Designing a minibinder against BamD

The starting design is a helical minibinder of 94 residues that lies against a largely helical surface of the outer membrane protein assembly factor BamD from Syntrophobacteraceae. All structures and binding effects described here are predicted by computation, and none has been measured in a laboratory.

Target sequence: MTRIFDWTSNRLLPWLVVGLLTTCLSGCGTNLVQYYFGDTFGSSDTLDRTAEQLAYDGVQNLQEKKYDKALKAFQTLKERYPYSKYAILAELKIGDVYFQQQEYADAALAYEEFARLHPRNDVVPYVLYQKGMCHFLSFKSVDRDPAETQEAIDSFQRLIRAFPDSEYSSKARKQLFECEKRQAAHEFYVATIYFKLEKYRAAQFHLQSLTEKYPEAIEHLGYREEIKRMRETCDVGIDKTEGKPSFWSRVGF

Starting binder sequence: SAEVYFYKMEQILKKMEKLARRDGLKLESELRELRRIFKKIKKSGGRSLEDLIRLRDLSSEVIRKLMGKNEEMIELLQLLFIVAEEMIEEVEKQ

The binder's fourth helix supplies most of the interface. Its L79, I82 and V83 gather around target Y56, and its E75 and Q78 reach target K93. The preceding loop rests near target Y168, while K8 on the binder's first helix also leans on target Y56. Each variant below is made from the best design so far and compared with it.

1. The first variant changes L to W at position 79 and K to L at position 93. Predicted binding is greatly reduced. Binder L79 normally nestles among target Y56, V59 and Q60, while binder K93 lies near the similarly charged target R49. The variant has no reliable placement on the target, so its new contacts are unknown. Tryptophan may be too large for the leucine's space, although the two replacements cannot be judged separately. Neither is kept.

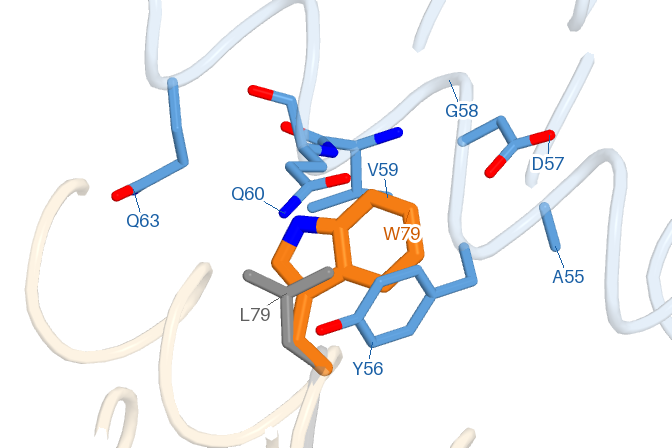
L to W at position 79, laid onto the earlier pose near target Y56, V59 and Q60, with the old side chain gray, the new one orange and target residues blue. Throughout, dashed lines are the polar contacts of just the one model drawn; the discussion ignores those that don't recur across predictions.

2. Replacing V with W at position 83 makes the modelled interaction much weaker. The valine sits one helical turn from binder L79 and touches target Y56. With tryptophan there, no dependable bound arrangement emerges, which suggests that the space beside the tyrosine suits a compact side chain and cannot hold a double ring. The valine stays.

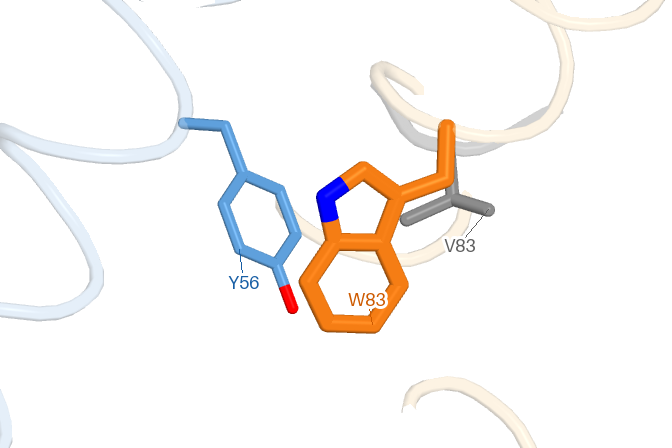
V to W at position 83, laid onto the earlier pose beside target Y56.

3. The replacement of E with N at position 75 is expected to help. In the fourth helix, the glutamate touches target Q63 and forms a salt bridge with target K93, but it also lies near the negative target D96. The binder shifts in the variant, and the asparagine rests against target V59 and Q63 while hydrogen bonding to target Q63 and K93. A neutral amide can both donate and accept hydrogen bonds, so it plausibly preserves the link to the lysine without repelling the aspartate. This becomes the best design so far.

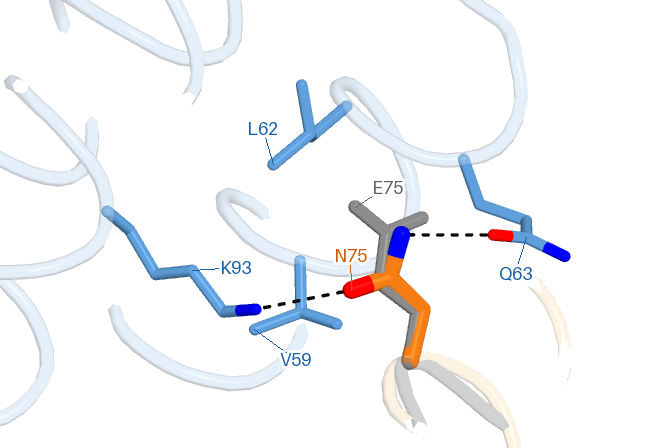
E to N at position 75 among target V59, L62, Q63 and K93, with the old binder laid onto the new pose.

4. This variant combines Y to F at position 7 with N to S at position 75. Predicted binding falls sharply, and the binder can no longer be placed with confidence. Binder Y7, in the first helix, has no consistent target contact beforehand, whereas N75 bonds to target Q63 and K93. Serine may be too short to reach both partners, but an effect from position 7 cannot be excluded. Both replacements are dropped.

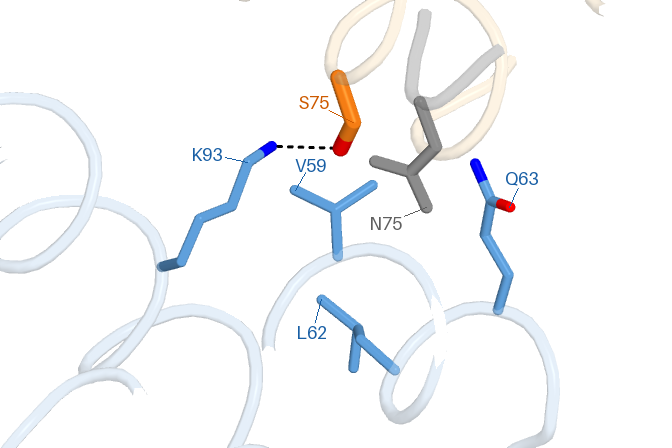
N to S at position 75, with target V59, L62, Q63 and K93.

5. With G to L at position 68 and L to H at position 76, the modelled interaction gets weaker. The backbone of the loop glycine hydrogen bonds to target Y168 and K171. Leucine keeps only the first bond, though it adds packing against target V123, Y126 and Y168. In the fourth helix, histidine only grazes target Q63, where binder L76 had rested. The binder also shifts, and its M67 leaves target V123. The added packing apparently fails to repay these losses, and the pair is set aside.

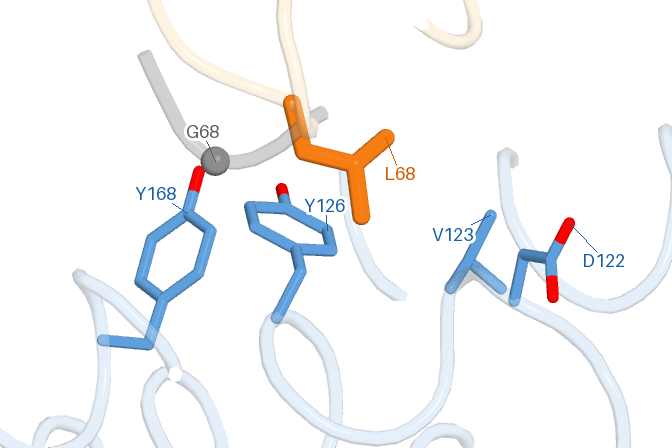
G to L at position 68 near target V123, Y126 and Y168, with the old binder laid onto the new pose.

6. Two replacements are made in the fourth helix, E to F at position 71 and E to M at position 86. Predicted binding is improved. In the design carrying N75, binder E71 lies near the negative target D96, and binder E86 lies against target E52. The phenylalanine now meets the ring of target Y126, while the flexible methionine fits against target F41, E52 and Q53. Binder V4 also gains a contact with target Y36. Both replacements trade an acid near another acid for nonpolar packing, a likely source of the gain, though their shares are unknown. They join N75 in the best design so far.

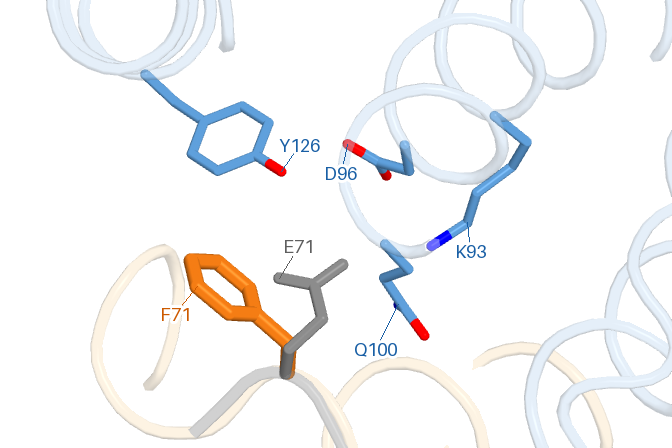
E to F at position 71, with target K93, D96, Q100 and Y126.

7. Changing E to N at position 72 and Q to W at position 78 leaves predicted binding about the same. Both sit in the fourth helix. Binder E72 touches target Q63 and bonds to it through the backbone, whereas asparagine hardly reaches it. Tryptophan exchanges the glutamine's hydrogen bond to target K93 for packing against target V59, L89 and K93. Elsewhere, binder F71 gains contact with target D96, binder V4 leaves target Y36, and binder N75 loses its bond to target Q63. New packing may roughly balance the lost bonds. The variant is not carried forward.

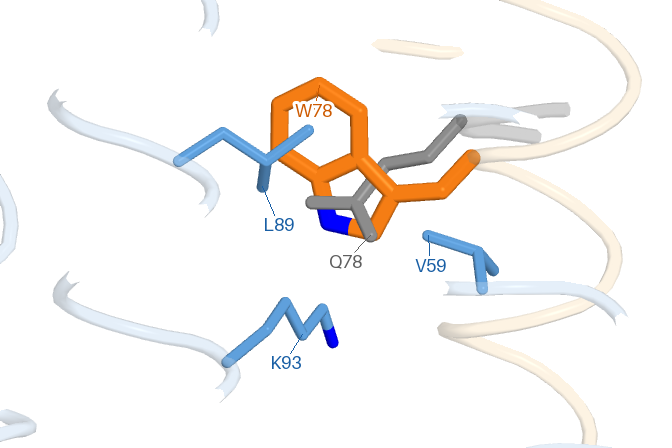
Q to W at position 78, with target V59, L89 and K93.

8. The replacement of K with H at position 69 is expected neither to help nor to hurt. The loop lysine forms a salt bridge with target E167, while histidine merely brushes target K171. Contacts from binder V4 to target Y36 and from binder M67 to target Y126 also disappear. The salt bridge seems to contribute little, perhaps because water competes for both charges. The lysine is retained.

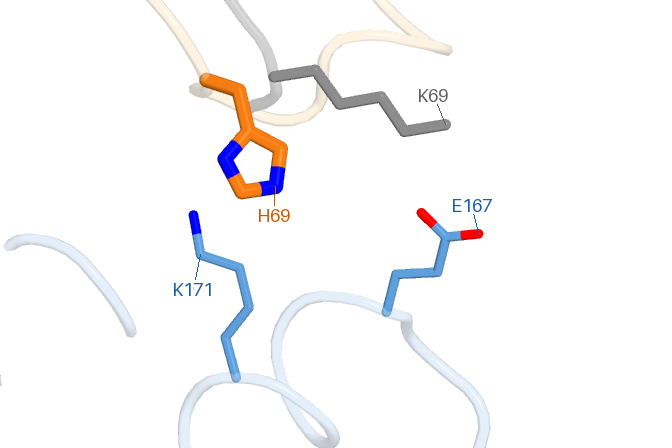
K to H at position 69, with target E167 and K171.

9. After a change of I to H at position 12, the modelled interaction holds steady. This first-helix isoleucine scarcely reaches target Y56, and histidine makes a hydrogen bond to it, while binder V4 loses target Y36. A new bond may bring little net benefit when its partners must give up bonds to water. The best design so far stays as it is.

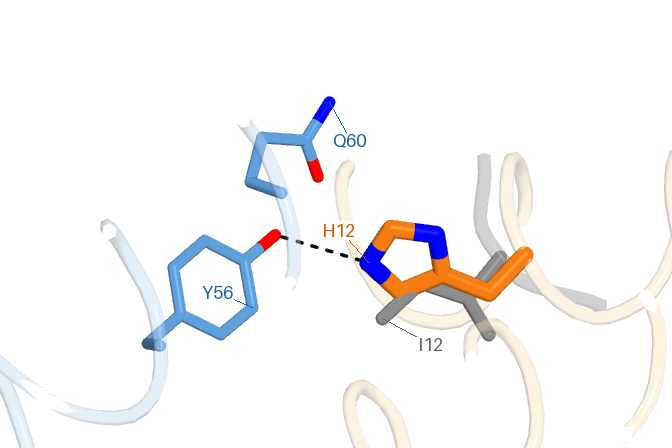
I to H at position 12, with target Y56 and Q60.

10. The next variant pairs L to E at position 79 with E to K at position 92. It is expected to hurt badly, and it yields no trustworthy bound structure. Binder E92, late in the fourth helix, has no regular partner on the target, so suspicion falls on the loss of L79. Glutamate would bring a charge against target Y56, V59 and Q60, none of which can neutralize it. That explanation remains an inference from a double change, and neither replacement is kept.

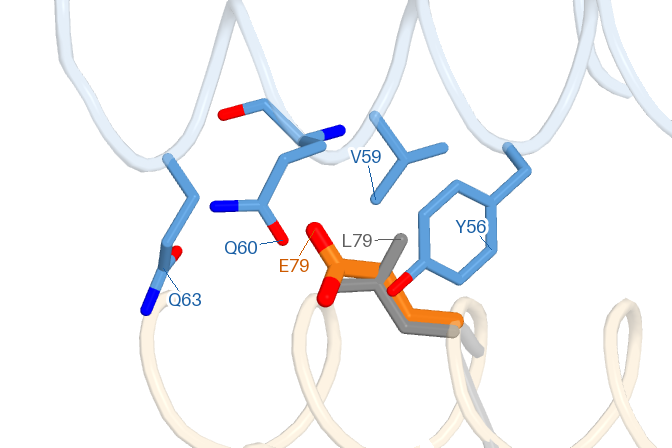
L to E at position 79, laid onto the earlier pose near target Y56, V59, Q60 and Q63.

11. In the first helix, V to R at position 4 comes with I to Y at position 12. Predicted binding is essentially unchanged. Arginine gives up the valine's contact with target Y36 and finds no lasting substitute, while tyrosine hydrogen bonds to target Y56 and Q60. Binder K8 gains a bond to target Y56 and binder F71 touches target D96, but the backbone of binder E72 releases target Q63. As in variant 9, extra bonds from this helix give no clear net advantage, and the pair is not adopted.

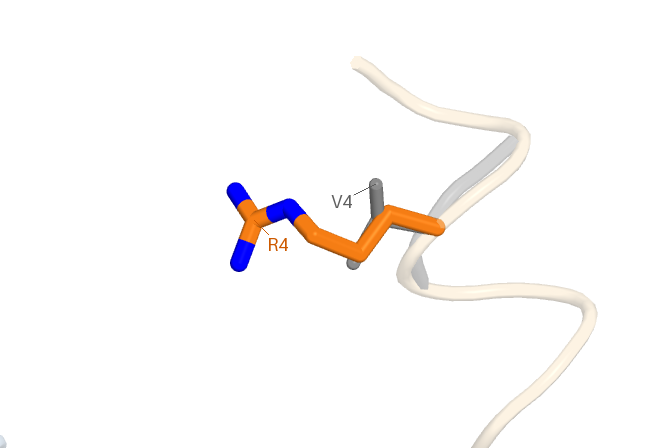
V to R at position 4, with the old binder laid onto the new pose and no target residue near enough to draw.

12. Replacing L with F at position 79 greatly weakens the modelled interaction. The leucine's fit against target Y56, V59 and Q60 gives way to a complex with no reliable arrangement. Because this replacement stands alone, it shows that position 79 is sensitive in its own right. Phenylalanine is also hydrophobic, so the likeliest reading, together with variants 1 and 10, is that the site needs leucine's size and shape as well as its nonpolar character. L79 stays.

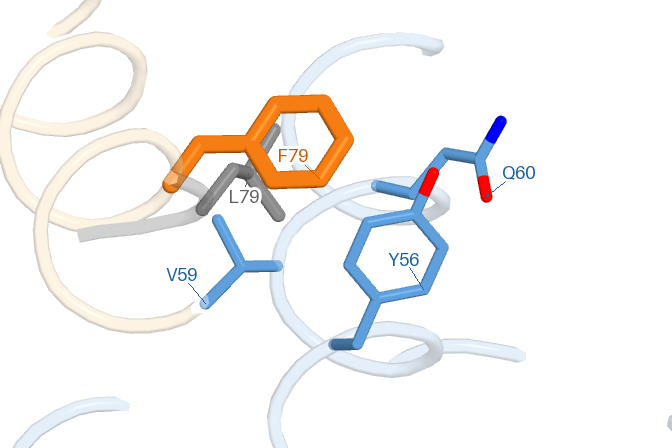
L to F at position 79, with target Y56, V59 and Q60.

13. A change of G to M at position 68 makes little difference to predicted binding. Methionine keeps the backbone bond to target Y168, loses the one to target K171 and lies against target Y126. Binder K69 gains packing with target E167, while binder M67 loses its packing with target Y126 and Y168. As with leucine in variant 5, a side chain here seems to gain contacts at the expense of binder M67. The glycine is kept.

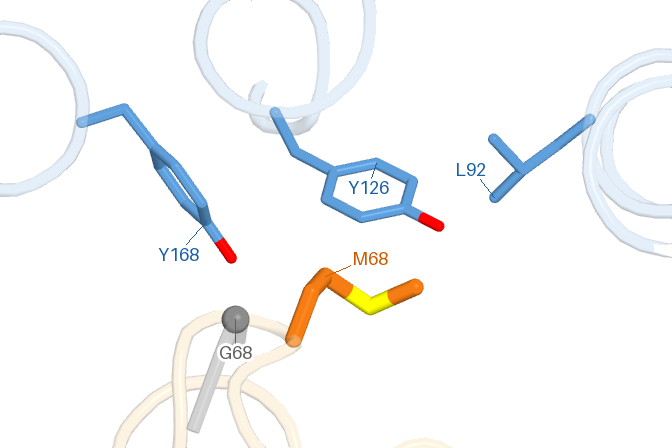
G to M at position 68, with target L92, Y126 and Y168.

14. This variant carries E to P at position 85 and E to I at position 89. Predicted binding is severely reduced. The salt bridge from binder E85 to target K85 is lost, and proline only skims target K85 and Y86. Isoleucine removes a negative charge near target E52 but makes almost no contact there. The binder shifts, and its V4 leaves target Y36. Proline lacks the backbone hydrogen needed for helical bonding and may distort the fourth helix, although its effect is not isolated. Both replacements are discarded.

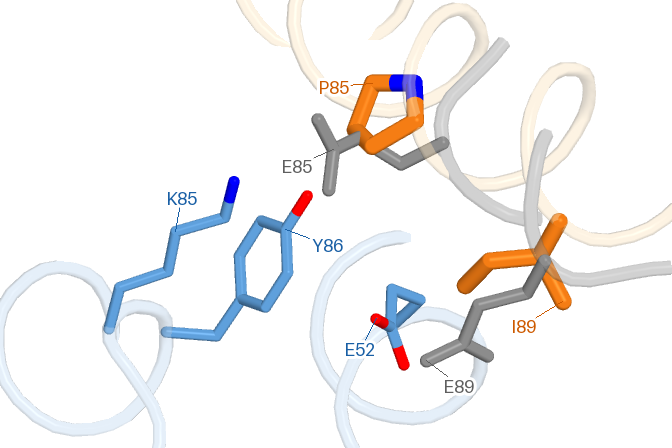
E to P at position 85 and E to I at position 89, with target E52, K85 and Y86.

15. With E to R at position 72, the modelled interaction is about as strong as before. Arginine preserves the packing and backbone bond to target Q63 and adds a hydrogen bond to that residue's backbone. It also brings a positive charge near target K65, which may cancel the gain. The replacement is not taken up.

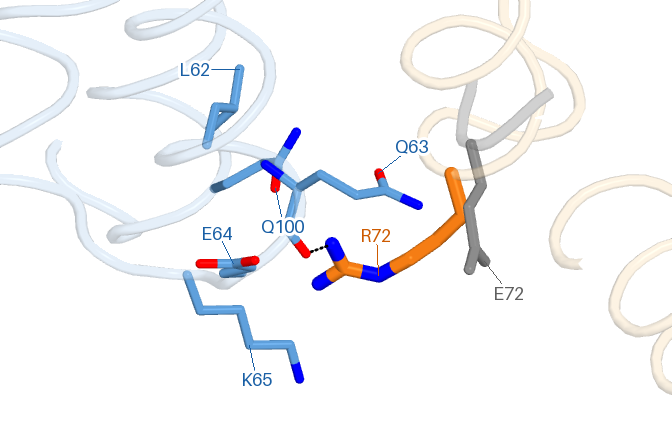
E to R at position 72, with target Q63, E64 and K65.

The best design overall is variant 6, which carries E to N at position 75, E to F at position 71 and E to M at position 86. Its predicted binding is greatly improved over the start, and its interface is modelled with confidence.

Final binder sequence: SAEVYFYKMEQILKKMEKLARRDGLKLESELRELRRIFKKIKKSGGRSLEDLIRLRDLSSEVIRKLMGKNFEMINLLQLLFIVAEMMIEEVEKQ

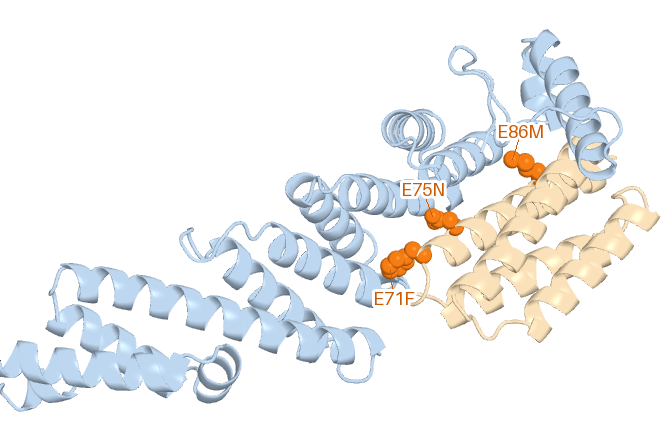
The final complex, with the target pale blue, the binder pale orange and the side chains that differ from the start as orange spheres.

Against this surface of BamD, the predictions favor an unbroken fourth helix with compact nonpolar side chains, L79, I82 and V83, around target Y56. They prefer a neutral asparagine at binder position 75, linking target Q63 and K93. They also favor, as a pair, phenylalanine at position 71 against target Y126 and methionine at position 86 against target F41, E52 and Q53. All three retained replacements remove a glutamate from the neighborhood of a target acid while making close contacts. Extra bonds or packing at binder positions 12, 68, 72 and 78 bring no predicted gain in the variants tried. The clearest things to avoid are bulky aromatic rings at positions 79 and 83. With less certainty, since each was tried alongside another change, the predictions also argue against glutamate at 79, serine at 75 and proline at 85.